User: How does a small protein hold on to a surface where charged side chains lie right beside greasy ones, given that covering a charge strips it of water? My target is region 4 of Sigma-70, and my binder is a 91-residue minibinder.

Target sequence: MTIDETRTFLKSYKSMANRVEYINNKMINVKSIRYDDAQRCSYGEPKTQNDYIIMKDEYLSQMQEIKDSIERLSSMTYRNILFYRYIECLSVYDIAEIMDYSPATVRTYILDAVKELSVIM

Starting binder: GAGYTPAVRRRFAEHRRLGQEYSRRYAGDPELSRNLRYFLQRLDAFDDFYTQSDDPQLIAELLDVFAEMLVAFRRGRVPSEETHDRLDEFD

Expert: The binder has to match both shape and charge. This mostly helical target site includes hydrophobic I3, L111 and V114, basic R7, K11, R85, R107 and K115, and acidic D4 and D112. All structures and outcomes here are computed, not measured, with each predicted complex judged at its interface. Each candidate is compared with the baseline, the best design so far.

User: What does F49Y do, in the binder's second helix?

Expert: It is predicted to be very harmful. F49 nestles against target I3, R7, L111 and V114, whereas the tyrosine candidate cannot be placed reliably on the target. The added hydroxyl is probably unwelcome in this largely nonpolar spot.

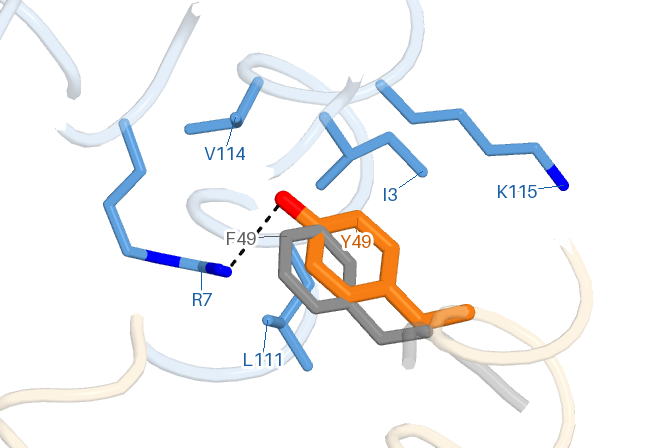
F49Y near target I3, R7, L111, V114 and K115, with the old side chain gray, the new one orange and target residues blue. These views use one predicted model apiece and draw its polar contacts as dashes; only those that persist from model to model count as bonds in the text.

User: And D88M, in the fourth helix?

Expert: This comes out far behind in the prediction. D88 forms a salt bridge with target R107 and a backbone hydrogen bond to target R85. With methionine, no dependable binding arrangement emerges, which suggests that the negative charge matters.

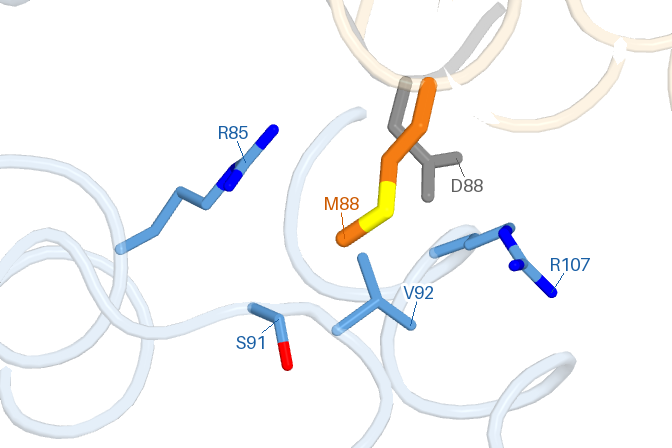
D88M laid onto the earlier design's pose, with target R85, S91, V92 and R107.

User: How does Y38E fare, in the second helix?

Expert: It is predicted to boost binding greatly. Tyrosine only rests against target R107, while glutamate forms a salt bridge with it. Elsewhere, binder D91 gains a salt bridge with target K11, and binder Q52 loses contact with target I3. Better charge pairing is the likely benefit, and Y38E joins the baseline.

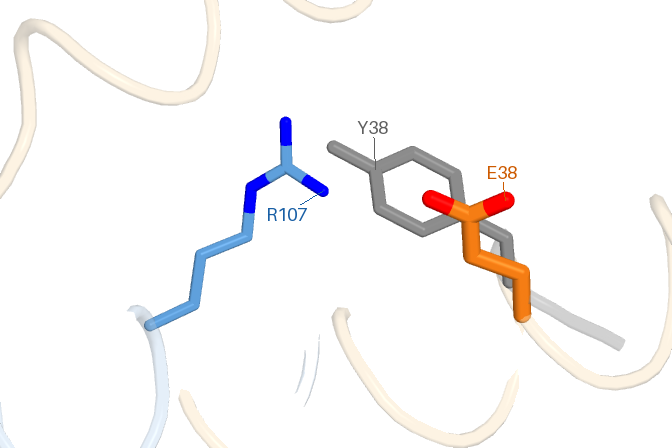
Y38E beside target R107.

User: What about F46L, in the same helix?

Expert: That candidate is far inferior by the score. Both side chains touch target L111, but binder D91 loses its salt bridges with target K11 and R85. New contacts, including a bridge from binder E89 to K11, do not make up the difference. The larger ring may help seat the binder so that its tail can engage.

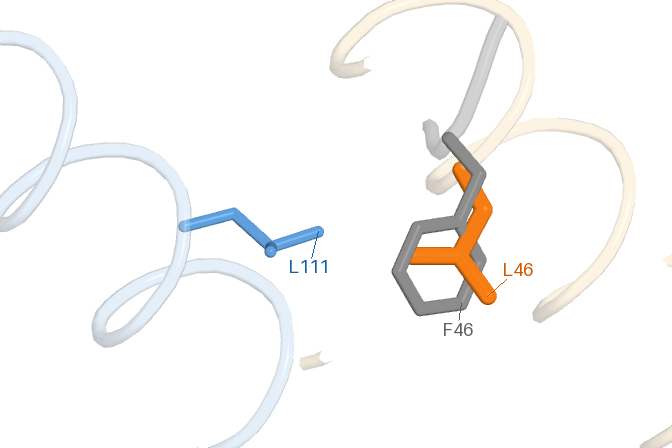
F46L beside target L111.

User: What happens with D54E, in the loop after that helix?

Expert: It is predicted to be harmless, with no real gain, so D54 stays. Either residue makes a backbone hydrogen bond to target D4. Glutamate avoids the close approach of two negative charges seen with aspartate, but that repulsion apparently costs little.

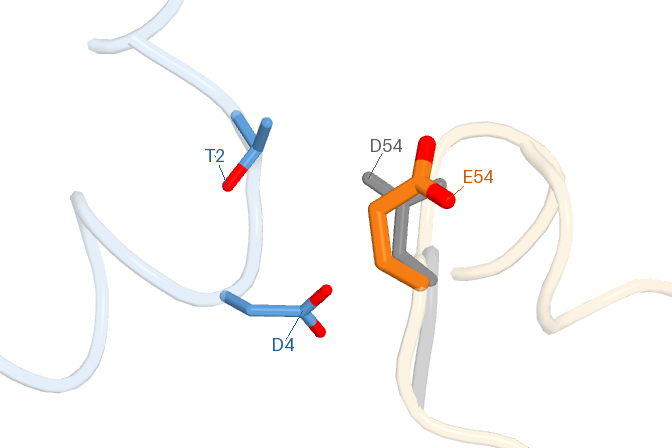
D54E with target T2 and D4.

User: And L58E, in the third helix?

Expert: This is predicted to diminish binding sharply. Leucine only grazes target R7. Glutamate forms a salt bridge with R7 but also sits near the negative target D4, and binder D91 loses its backbone hydrogen bonds to R7 and K11 along with its K11 salt bridge. The new ion pair seems to cost more than it brings.

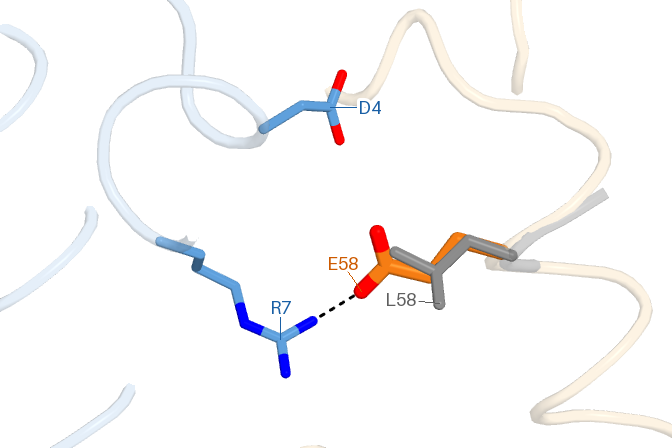
L58E with target D4 and R7.

User: What does the loop mutation D55N do?

Expert: It comes out about level in the prediction and is not kept. Aspartate and asparagine both just brush target D4, so the charge here probably matters little. Binder Q52 regains contact with target I3, to no evident advantage.

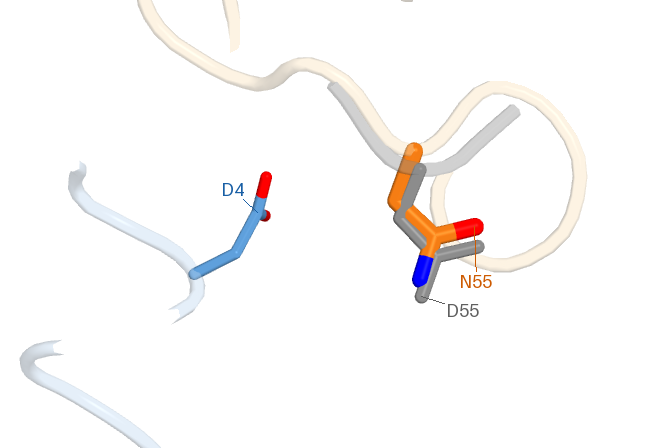
D55N beside target D4.

User: How about D88Q, in the fourth helix?

Expert: It is predicted to be very harmful. Where aspartate bridges to target R107, glutamine leaves the binder without a trustworthy placement. Glutamine can hydrogen bond, but like methionine it is neutral and longer than aspartate. Together, the two candidates point to a need for the charge, the short reach or both.

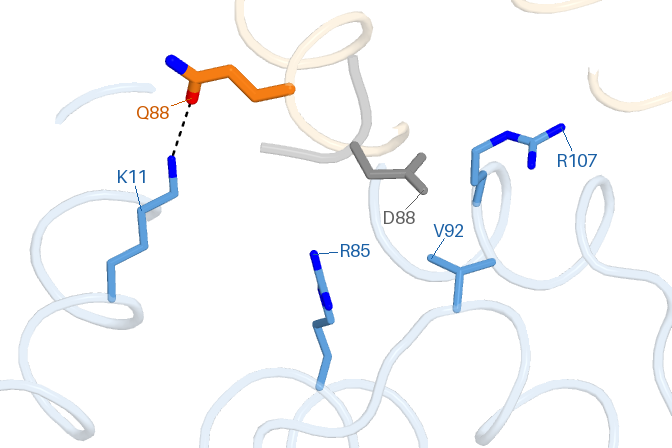
D88Q with target K11, R85, V92 and R107.

User: And S53A, in the loop after the second helix?

Expert: The prediction puts it far behind. Serine hydrogen bonds to target D4, while alanine, lacking the hydroxyl, hardly reaches it. That small polar contact appears to fasten this edge of the interface.

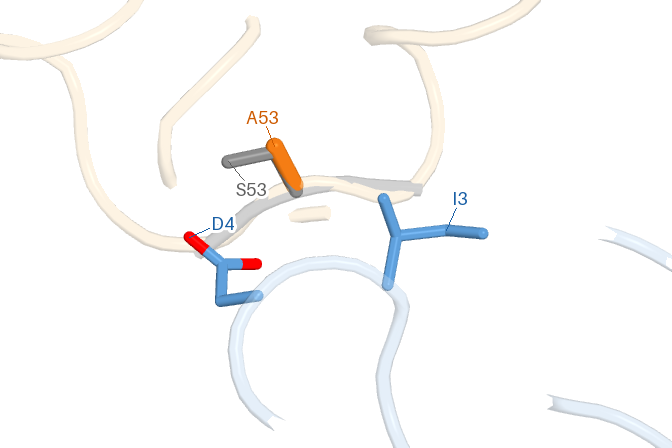
S53A with target I3 and D4.

User: What does F49W do, in the second helix?

Expert: It is greatly inferior by the score. Phenylalanine's fit among target I3, R7, L111 and V114 gives way to a complex too uncertain to interpret. Tryptophan, like tyrosine, adds bulk and a polar group, and either could spoil the fit.

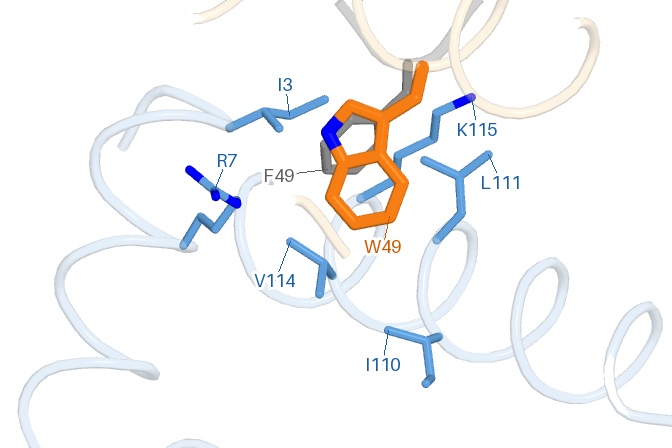
F49W among target I3, R7, I110, L111, V114 and K115.

User: What about E89Q, in the fourth helix?

Expert: This is predicted to be harmless, though no improvement, and the baseline stands. Both residues hydrogen bond to target R7 and K11 through the backbone, which probably explains why the side chain's charge can go.

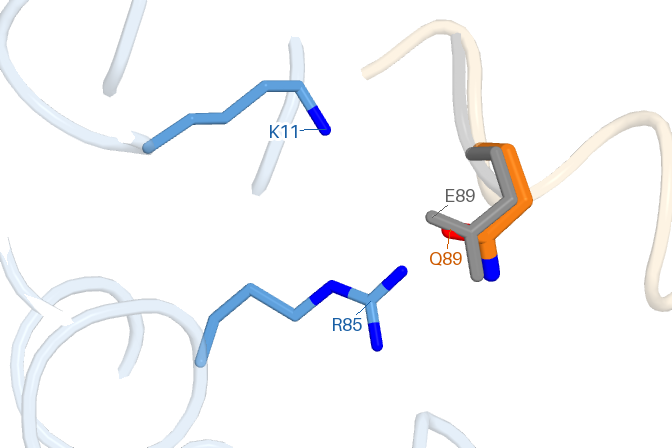
E89Q with target K11 and R85.

User: How does the loop mutation D54P fare?

Expert: It is predicted to diminish binding severely. D54 has a backbone hydrogen bond to target D4, and the proline candidate finds no convincing position on the target. Proline has no backbone NH to donate and restricts the loop's shape. Either could explain why glutamate is tolerated here and proline is not.

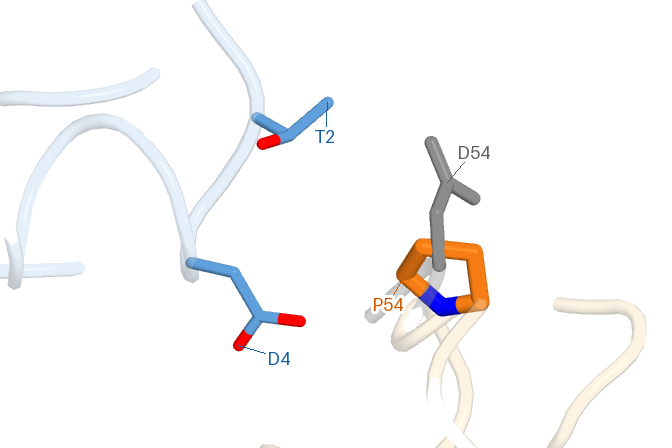
D54P with target T2 and D4.

User: And E89G, in the fourth helix?

Expert: It is roughly equal by the score, so E89 remains. Even with the side chain gone, the backbone hydrogen bonds to target R7 and K11 persist. As with glutamine, the main chain seems to do the work.

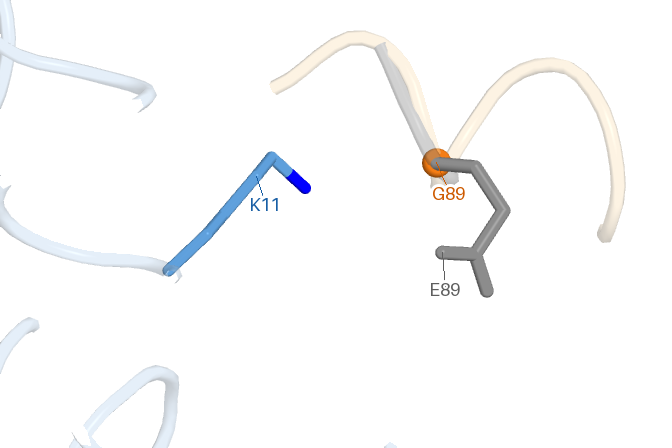
E89G beside target K11.

User: What does F49Y do with Y38E in place?

Expert: It comes out behind in the prediction, plainly but less steeply than on the starting design. Tyrosine keeps phenylalanine's contacts with target I3, R7, L111 and V114 and also touches K115. These contacts alone don't explain the loss, though partly burying a hydroxyl might.

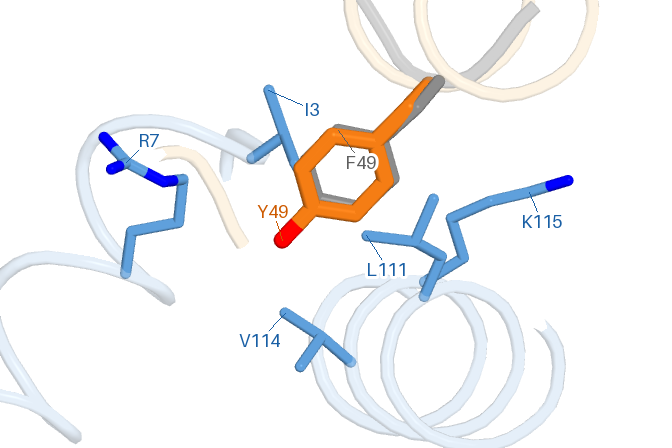
F49Y among target I3, R7, L111, V114 and K115.

User: What about R42D, in the second helix?

Expert: It is predicted to be helpful. Arginine lies against target R107, positive beside positive, whereas aspartate forms a salt bridge with R107 and touches target A104. Turning repulsion into attraction is the likely gain.

The neighbors adjust too. Binder E38 trades its R107 bridge for contact with A104, and binder Q41 meets A104 and hydrogen bonds to target T105. Target K11 loses its salt bridge with binder D91 and its backbone hydrogen bond with binder E89. R42D is carried forward alongside Y38E.

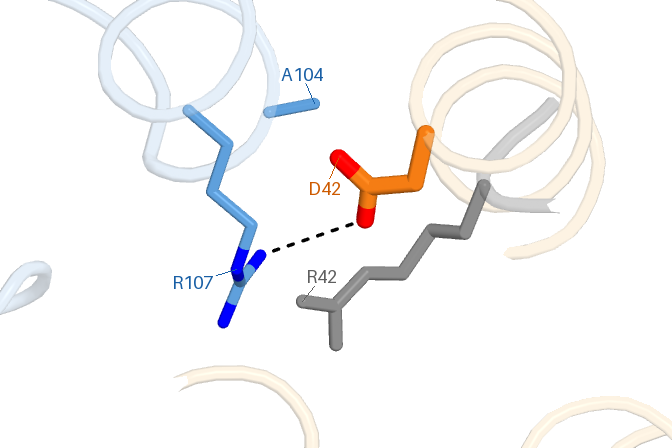
R42D with target A104 and R107.

User: And Y26F, in the first helix?

Expert: The prediction shows essentially no change, and the mutation is not kept. Neither ring makes lasting contact with the target, so the hydroxyl presumably has no part in the interface.

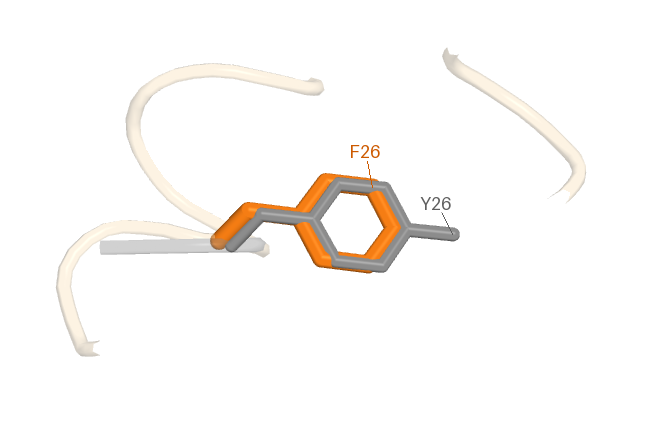
Y26F, with no target residue close enough to be drawn.

User: Which design is best overall?

Expert: Y38E+R42D, which comes out far ahead of the start in the prediction and has a confidently modelled interface.

Its sequence: GAGYTPAVRRRFAEHRRLGQEYSRRYAGDPELSRNLREFLQDLDAFDDFYTQSDDPQLIAELLDVFAEMLVAFRRGRVPSEETHDRLDEFD

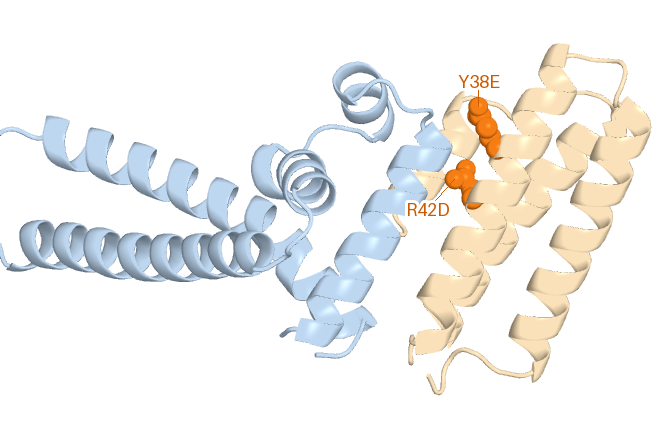
The whole final complex, with the target pale blue, the binder pale orange and the Y38E+R42D side chains as orange spheres.

User: What does this target want from a binder?

Expert: The predictions favor acidic side chains around target R107. Binder D42 and D88 both bridge to it in the best design, and E38 does so while position 42 is still arginine. Beside these charges, they favor phenylalanine at binder positions 46 and 49, with F46 against target L111 and F49 among target I3, R7, L111 and V114.

At the edges, the predictions favor a hydrogen-bonding serine at binder position 53 and a backbone at 54 that can bond to target D4. Binder D48 pairs with target K115 and binder D91 with target R85, though no mutation tests either. Positions 26, 55 and 89 tolerate the changes tried.

The changes predicted to hurt are a larger or more polar ring at 49, leucine at 46, a neutral residue at 88, alanine at 53 and proline at 54. Negative charge also needs careful placement: glutamate at 58 reaches target R7 but approaches target D4, and the modelled contacts of the binder's tail suffer.